Engineering an antibody Fv against a Bacteroidota glutaredoxin

The target, a glutaredoxin from Bacteroidota, has the sequence: MKKLELYTTFACPHCKTMKRTISEVLPEFEGQFQFSEISASSPIGYIKSLKNNIHSAPTLLIDGRVMARTALSKTELINLLKSEL

The starting Fv has the sequence: VH: EVQLVESGGGLVQPGGSLRLSCATSGYSFSYTVIHWVRQAPGKGLEWVASIKPFVSSTNYNQRFKGRFTISLDKSKRTAYLQMNSLRAEDTAVYYCASGFFSPIDYWGQGTLVTVSS VL: DIQMTQSPSSLSASVGDRVTITCRASQSIYSGGLNFLHWYQQKPGKAPKVLISYASSLASGVPSRFSGSGSGTDFTLTISSLQPEDFATYYCQHSKGGTYTFGQGTKVEIK

Co-folded model of the target and the binder:
């Protein structure tokens, strides 16, 4: 099972859009990805963002590799996740 | 709602000192970058300095080396710009501004500093 | 230090015109998969506001007639059909390496 991590910030409209897109797409990949949100506007998330060189939000990682530094469309996200299987 | 309110501007003589304040509210102050950006009358924007509150890391425009110091009081959620050895060319509107990463998402209304005899 | 040069310094245009403003960095501002280039709009007597971040990402609430493109050293802000509220000064700004430098600005005036 691969880790799917989304870095977000406070009051981030693109992050909100990306979270919604993930919630709509992820069921089609049952058991393949474990999703978690990491807020760079929190103590632990801020430190993780520094360690992982996160310089924008939303930023999407799969198994610690940066896969996107901006929000993806539903189609773009589906294609990205398929490419990782 | 994010707010940044500058204060402390005014008239000062050349060679004088002034401290500007930036009161912040409505967001997670600690996990941001806070900036001072100035604009001389009729001129463009000029970045002065920044501070990251959580790690207390500062960066400066080298043009102001040794004259200007950015600082903060975490308990008051307030950033400061200490300006020393002021010159006529330091006359400008000084903006406090902030963002979570490198874009400067939030701006105050500015405070005017006039350096004149 | 990375210098930012905007072109033109000013322009006159009519409502409905397509407007293009360019910004050139003296060194590449692409790093780690991002162009550290942002565009701001400023109206007289007001603070600037961010229009576009990371060369092409439209800020929340900014009309879709605004777009940004470019990579590395050469960047463009485009207004596809100029509106009355778009008469303002536009600034590019790099943020690479923890320093921040604005271009000199481009004033867009009514013809």
């Amino acid at each position: 099972m691969k880790k799917l991590e989304l870095y977000t910030t406070f009051a981030c409209p693109h992050c909100k859009t990306m979270k919604r897109t993930i919630s709509e797409v992820l069921p089609e990949f049952e058991g393949q990805f474990q999703f978690s949100e990491i807020s760079a506007s929190s103590p632990i998330g801020y430190i993780k963002s520094l360690k992982n060189n996160i310089h924008s939000a939303p930023t999407l990682l799969i198994d610690g590799r940066v896969m996107a530094r901006t929000a993806l469309s539903k189609t773009e996200l589906i294609n990205l996740l398929k490419s990782e299987l | 709602e994010v707010q940044l309110v500058e204060s402390g501007g005014g008239l000062v003589q050349p060679g004088g000192s002034l401290r500007l304040s930036c009161a912040t509210s409505g967001y997670s102050f600690s996990y941001t970058v806070i900036h001072w950006v100035r604009q001389a009358p009729g001129k463009g924007l000029e970045w002065v300095a920044s501070i990251k509150p959580f790690v207390s890391s500062t960066n400066y425009n080298q043009r102001f080396k040794g004259r200007f110091t950015i600082s903060l009081d975490k308990s008051k959620r307030t950033a400061y710009l200490q300006m020393n050895s002021l010159r006529a060319e330091d006359t400008a509107v000084y903006y406090c501004a902030s963002g979570f990463f490198s874009p400067i998402d939030y701006w105050g209304q500015g405070t005017l500093v006039t350096v004149s005899s | 230090d990375i210098q930012m040069t905007q072109s033109p310094s000013s322009l006159s245009a009519s409502v409905g015109d397509r407007v293009t403003i360019t910004c050139r960095a003296s060194q590449s501002i692409y790093s780690g998969g991002l162009n550290f280039l942002h565009w701001y709009q400023q109206k007289p007597g007001k603070a600037p506001k961010v229009l576009i971040s990371y060369a092409s990402s439209l800020a929340s609430g900014v009309p879709s007639r605004f777009s940004g493109s470019g990579s590395g050293t050469d960047f463009t802000l485009t207004i596809s059909s100029l509106q009355p509220e778009d008469f303002a000064t536009y600034y590019c700004q790099h943020s690479k390496g923890g320093t921040y430098t604005f271009g000199q600005g481009t004033k867009v005036e009514i013809k």

The site spans target loop residues Thr9, Phe10, Ser41, Ser42, Ile54 to Ala57 and Arg69, along with helical residues including Pro13, His14, Pro43, Tyr46 and Ile47. The heavy chain meets it with aromatic side chains, while the light chain combines packing with hydrogen bonds.

Antibody residues are labelled heavy-chain or light-chain and numbered sequentially along each chain; unlabelled residues belong to the target. Every structure and binding outcome here comes from computation, and none from experiment.

1. The first variant is heavy-chain F54Q + light-chain S60R. In the starting Fv, the CDR-H2 phenylalanine rests against Tyr46 and Ile47, and the CDR-L2 serine against Pro13. Relative to the parent sequence, meaning the best design so far, the pair makes the predicted interaction much weaker. No reliable binding pose emerges. Lost hydrophobic packing or crowding by arginine could be responsible.

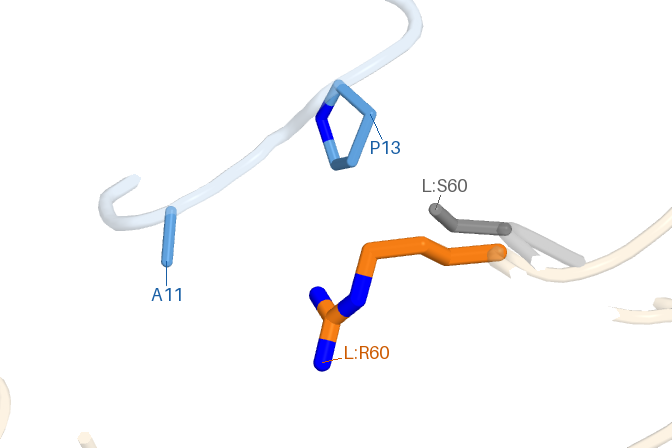
Light-chain S60R is overlaid on the parent's pose near Ala11 and Pro13, with the old side chain gray, the new one orange and target residues blue. Here and below, any dashes link polar atoms that lie close in one sampled model; the text goes by what most predictions agree on, which may be fewer bonds.

2. Heavy-chain F101H + light-chain G33E + light-chain S60Q replaces a CDR-H3 ring nestled among Thr9 and Ile54 to Ala57, a glycine grazing Arg69, and the serine on Pro13. This variant is predicted to underperform the parent sequence by a wide margin. It cannot be placed with confidence, perhaps because histidine is too polar for the phenylalanine's niche.

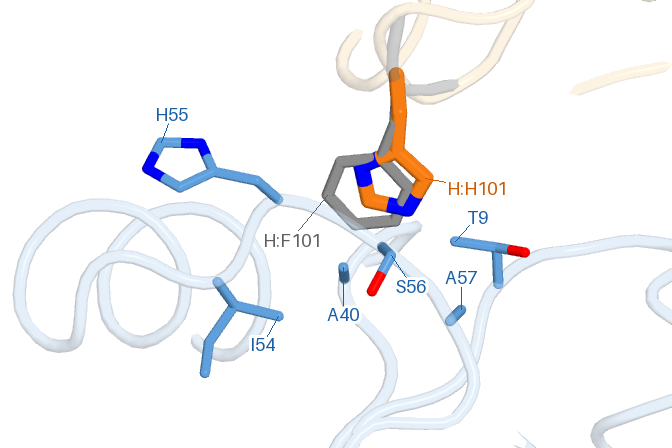
Heavy-chain F101H is overlaid on the parent's pose near Thr9, Ile54 and His55.

3. Heavy-chain Y27M + F101Y changes the tyrosine lying on Phe10 and the same CDR-H3 ring. The variant is expected to bind far less strongly than the parent sequence. Its pose is uncertain. The niche may lack room for a hydroxyl, although losing the ring beside Phe10 could also matter.

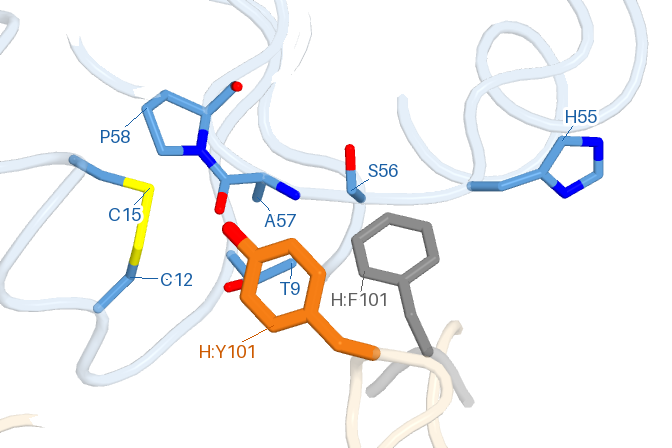
Heavy-chain F101Y is overlaid on the parent's pose near Thr9, Cys12, Cys15 and Ala57.

4. Heavy-chain Y31M + light-chain G33L alters the CDR-H1 tyrosine covering Ser41, Ser42, Pro43 and Tyr46, and the glycine near Arg69. With these substitutions, the modelled Fv appears to bind much less tightly. No dependable complex results; flexible methionine is plausibly a poor replacement for a broad, flat ring.

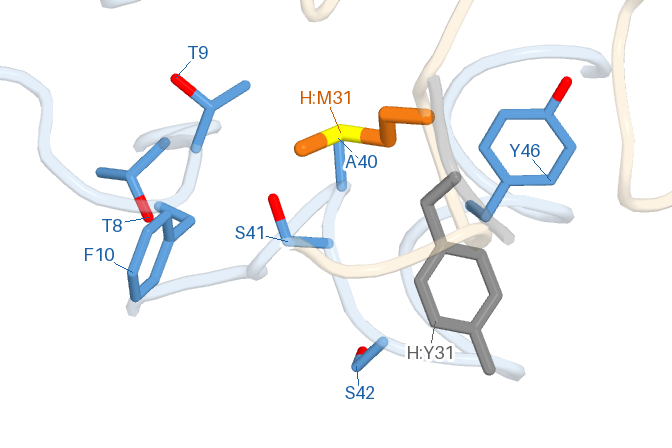
Heavy-chain Y31M is overlaid on the parent's pose near Ser41, Ser42 and Tyr46.

5. In heavy-chain G26V + heavy-chain S28T + light-chain F36L, the original residues respectively graze Phe10, graze Ser41 and lean on His55. Relative to the parent sequence, the set makes the predicted interaction stronger, and all three substitutions are carried forward. None of the new residues touches the target consistently, so the contacts do not explain the gain.

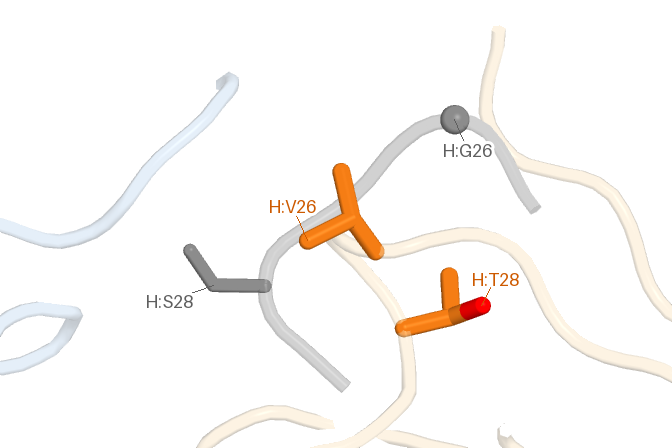
Heavy-chain G26V + S28T is shown with the earlier binder overlaid on the variant's pose and no target residue close enough to draw.

6. Light-chain G33N + L58D + S60N changes the glycine near Arg69, a leucine with a backbone hydrogen bond to His14, and the serine on Pro13. This Fv underperforms the parent sequence in computed binding. All three contacts persist, leaving the cause unclear.

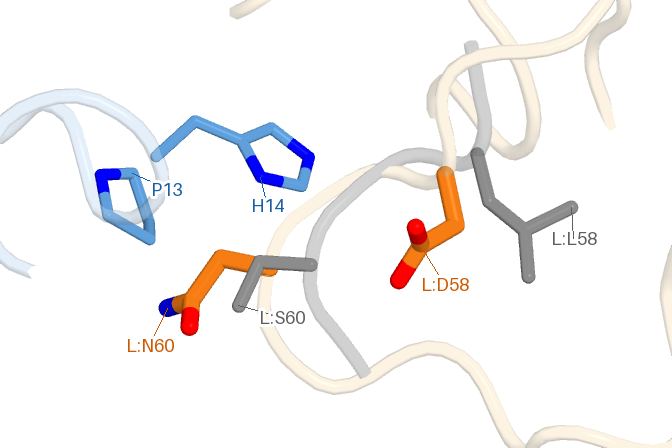
Light-chain L58D + S60N is shown with Pro13 and His14.

7. Heavy-chain Y31D + light-chain L34F replaces the tyrosine over Ser41 to Pro43 and Tyr46, and a CDR-L1 leucine against His55 and Arg69. The variant is predicted to bind far less strongly than the parent sequence. No convincing pose is found. Small, charged aspartate probably cannot reproduce the ring's packing, and phenylalanine may fit the leucine's space poorly.

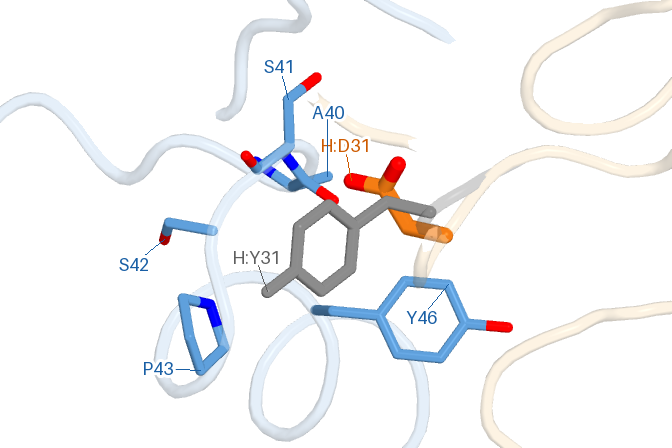
Heavy-chain Y31D is overlaid on the parent's pose near Ser41, Pro43 and Tyr46.

8. Heavy-chain T28Y + light-chain G32S alters a threonine with no lasting target contact and a glycine with a backbone hydrogen bond to Arg69. With this pair, the modelled Fv appears to bind more tightly, and it becomes the parent sequence. The tyrosine reaches Phe10, while the serine preserves the backbone bond. Added aromatic packing is a reasonable explanation, though neither substitution is tested alone.

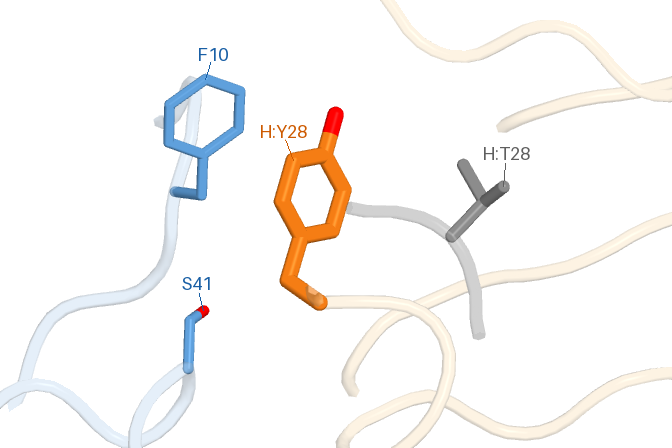
Heavy-chain T28Y is shown near Phe10 and Ser41, with the earlier binder overlaid on the variant's pose.

9. Heavy-chain S102D + light-chain S32H changes a CDR-H3 serine lacking stable target contact and the serine bonded to Arg69. Relative to the parent sequence, the pair makes the computed interaction weaker. The histidine keeps the backbone bond and both packs against and hydrogen-bonds to His55, which the aspartate brushes. However, light-chain Leu34 loses Ser56, suggesting a local shift that offsets these additions.

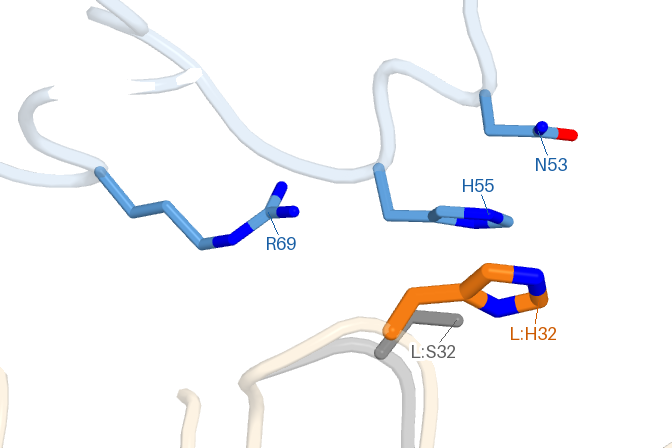
Light-chain S32H is shown with Asn53, His55 and Arg69.

10. Heavy-chain S30D + light-chain S32H combines the same change beside Arg69 with one at a CDR-H1 serine that has no regular target partner. The variant falls far short of the parent sequence in predicted binding. Its pose is unresolved, so the contacts offer no explanation.

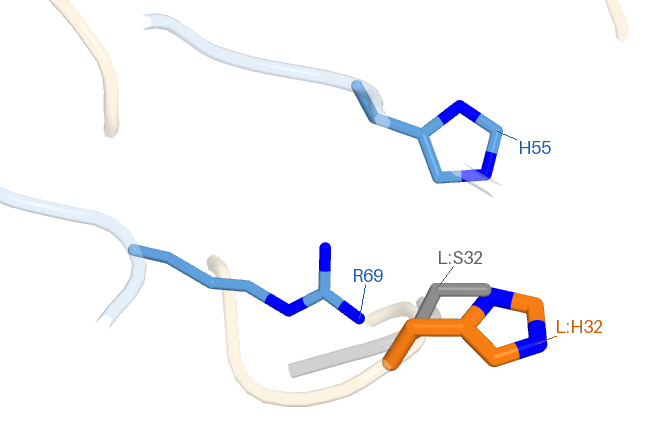
Light-chain S32H is overlaid on the parent's pose near His55 and Arg69.

11. Heavy-chain Y106M + light-chain L34E replaces a tyrosine without sustained target contact and the leucine now touching His55, Ser56 and Arg69. The variant is expected to bind much less strongly than the parent sequence. Glutamate forms a salt bridge with Arg69 but gives up His55 and Ser56, and methionine gains no contact. The charge pair apparently cannot replace the leucine's wider packing.

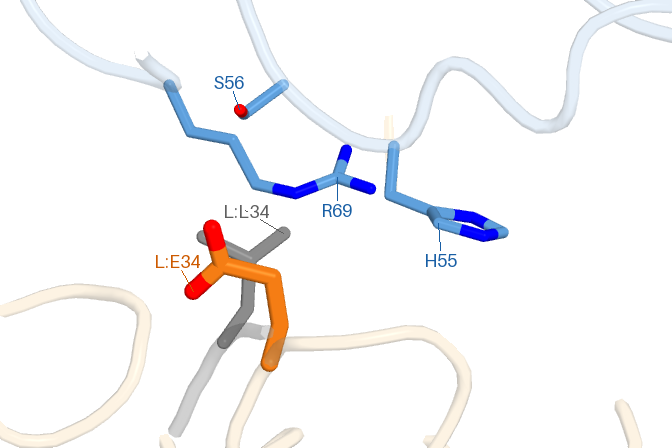
Light-chain L34E is shown with His55, Ser56 and Arg69.

12. Heavy-chain F54V + light-chain S60Y changes the ring on Tyr46 and Ile47 and the serine on Pro13. With these substitutions, the modelled Fv appears to bind less tightly. Valine reaches only Tyr46, tyrosine keeps Pro13, and heavy-chain Phe100 gains Ser41. Reduced coverage of the helix may outweigh that gain.

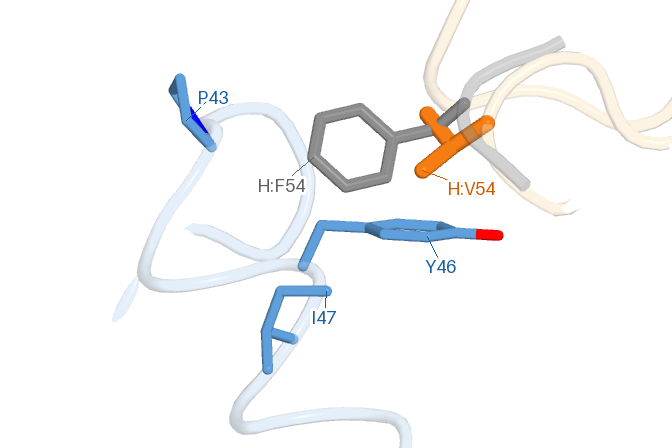
Heavy-chain F54V is shown with Pro43, Tyr46 and Ile47.

13. Heavy-chain Y31W + heavy-chain F100Y + light-chain S32Q alters the tyrosine beside Pro43 and Tyr46, the phenylalanine on Thr9 and Phe10, and the serine bonded to Arg69. Relative to the parent sequence, the set makes the predicted interaction far weaker. No trustworthy pose remains. All three side chains grow, so crowding is a possible cause.

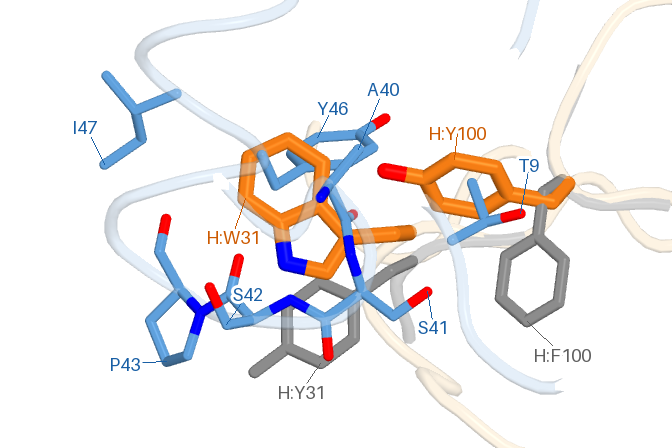
Heavy-chain Y31W + F100Y is overlaid on the parent's pose near Thr9, Ser41, Pro43 and Tyr46.

14. Heavy-chain F101K + light-chain Y54S removes the ring between Thr9 and the Ile54 loop, and a tyrosine that touches Ser56 and hydrogen-bonds to the His55 backbone. This Fv greatly underperforms the parent sequence in computed binding. Its placement is uncertain, plausibly because both substitutions withdraw aromatic support from the same target loop.

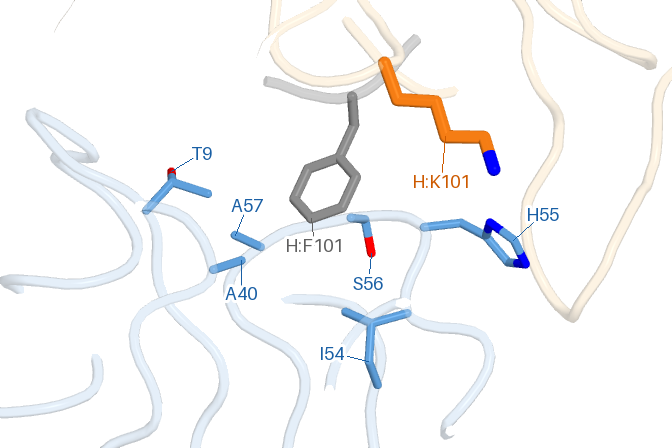
Heavy-chain F101K is overlaid on the parent's pose near Thr9 and Ile54 to Ala57.

15. Heavy-chain V26N + light-chain S32H changes a valine with no consistent target contact and the serine bonded to Arg69. The variant is predicted to bind more strongly than the parent sequence, and both substitutions are kept. Histidine again adds packing and a hydrogen bond at His55 while retaining Arg69. Asparagine grazes Phe10, and heavy-chain Tyr28 gains Ser41. Either region may contribute; comparison with variants 9 and 10 suggests that the histidine's accompanying substitution matters.

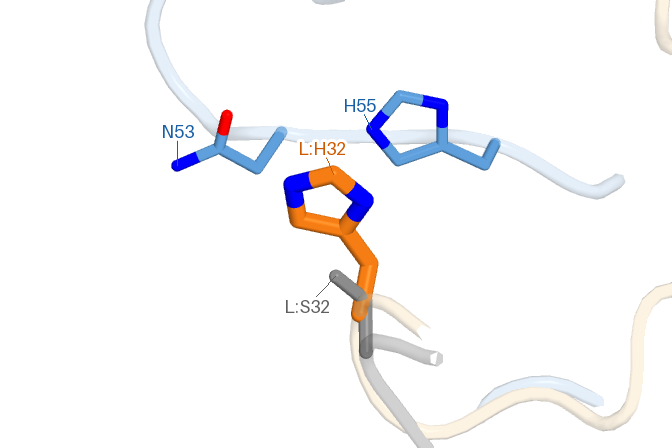
Light-chain S32H is shown with Asn53 and His55.

16. Heavy-chain V55F + S102D + P103A alters a valine just reaching Tyr46 and Leu50, and two CDR-H3 residues without stable target contacts. With this set, the modelled Fv appears to bind far less tightly. Phenylalanine settles against Tyr46 and Leu50, aspartate brushes His55, and light-chain Tyr54 gains packing on His55. However, light-chain His32 stops packing on His55 and light-chain Leu34 loses Ser56. A reshaped CDR-H3 may be disturbing the light chain's fit.

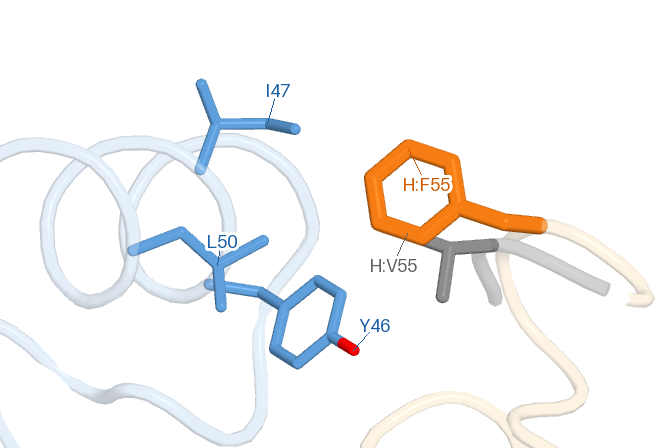
Heavy-chain V55F is shown with Tyr46, Ile47 and Leu50.

17. Heavy-chain V55F + S102D changes the same valine near Tyr46 and Leu50 and the same CDR-H3 serine, retaining the proline. Relative to the parent sequence, the pair makes the predicted interaction weaker. Phenylalanine again covers both helix residues, and aspartate has no lasting contact. Heavy-chain Phe54 loses its contact with Pro43, and light-chain Leu34 loses Ser56, as in every variant carrying heavy-chain S102D. The decline is milder than in variant 16, suggesting that heavy-chain Pro103 helps hold the loop's shape.

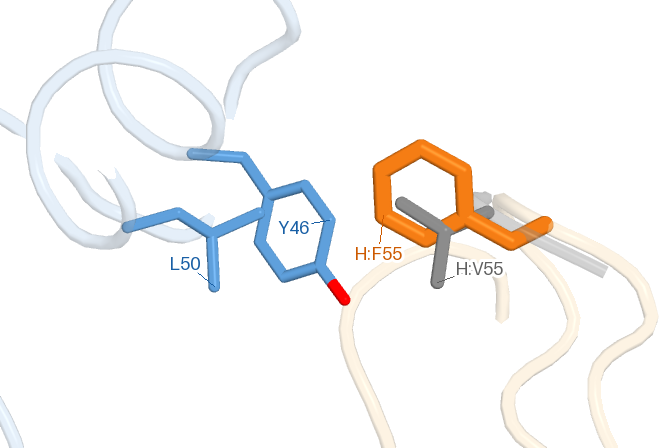
Heavy-chain V55F is shown with Tyr46 and Leu50.

18. Heavy-chain K52I + light-chain L34T replaces a lysine skimming Tyr46 and the leucine against His55, Ser56 and Arg69. This variant trails far behind the parent sequence in predicted binding. It yields no reliable pose. Threonine may be too short and polar to stand in for leucine, though removing the lysine could contribute.

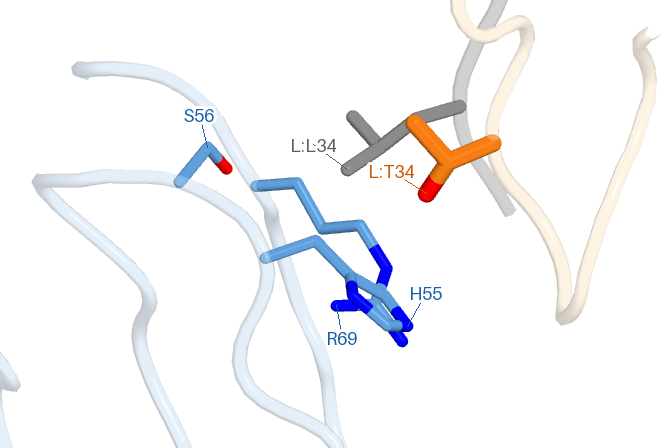
Light-chain L34T is overlaid on the parent's pose near His55, Ser56 and Arg69.

The best design overall is variant 15, with the sequence: VH: EVQLVESGGGLVQPGGSLRLSCATSNYYFSYTVIHWVRQAPGKGLEWVASIKPFVSSTNYNQRFKGRFTISLDKSKRTAYLQMNSLRAEDTAVYYCASGFFSPIDYWGQGTLVTVSS VL: DIQMTQSPSSLSASVGDRVTITCRASQSIYSHGLNLLHWYQQKPGKAPKVLISYASSLASGVPSRFSGSGSGTDFTLTISSLQPEDFATYYCQHSKGGTYTFGQGTKVEIK

It carries heavy-chain G26N + S28Y and light-chain G32H + F36L relative to the starting Fv. Its predicted binding is much stronger, and its interface is modelled with confidence.

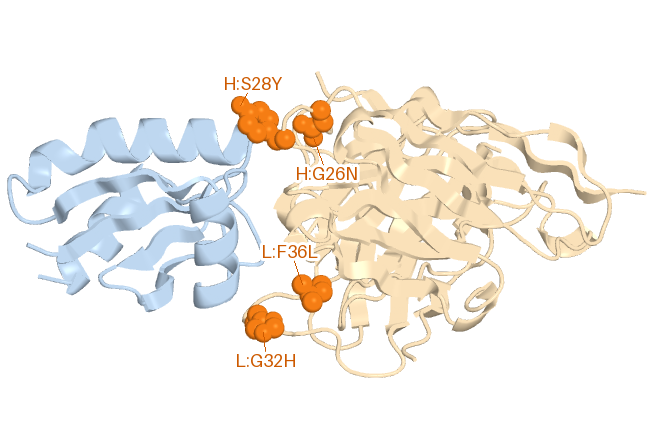
The final complex shows the target in pale blue and the Fv in pale orange, with side chains that differ from the start as orange spheres.

For this target, the predictions favor an aromatic heavy-chain surface. Heavy-chain Phe101 sits between Thr9 and the Ile54 to Ala57 loop, heavy-chain Phe100 covers Thr9 and Phe10, and heavy-chain Tyr28 spans Phe10 and Ser41. Heavy-chain Tyr31 and heavy-chain Phe54 supply flat rings for the patch around Pro43 and Tyr46.

Around His55, they favor close packing combined with hydrogen bonds: a polar ring at light-chain His32, a medium-sized aliphatic side chain at light-chain Leu34, and a hydrogen-bonding aromatic at light-chain Tyr54. Backbone hydrogen bonds link light-chain His32 to Arg69 and light-chain Leu58 to His14, while the small light-chain Ser60 rests on Pro13.

The predictions disfavor variants that resize the core rings or make them more polar, replace light-chain Leu34 even for a salt bridge, put aspartate at heavy-chain position 102, or remove heavy-chain Pro103. Because the substitutions come in groups, these preferences are inferences, but together they suggest that a new contact is most useful when the existing packing survives.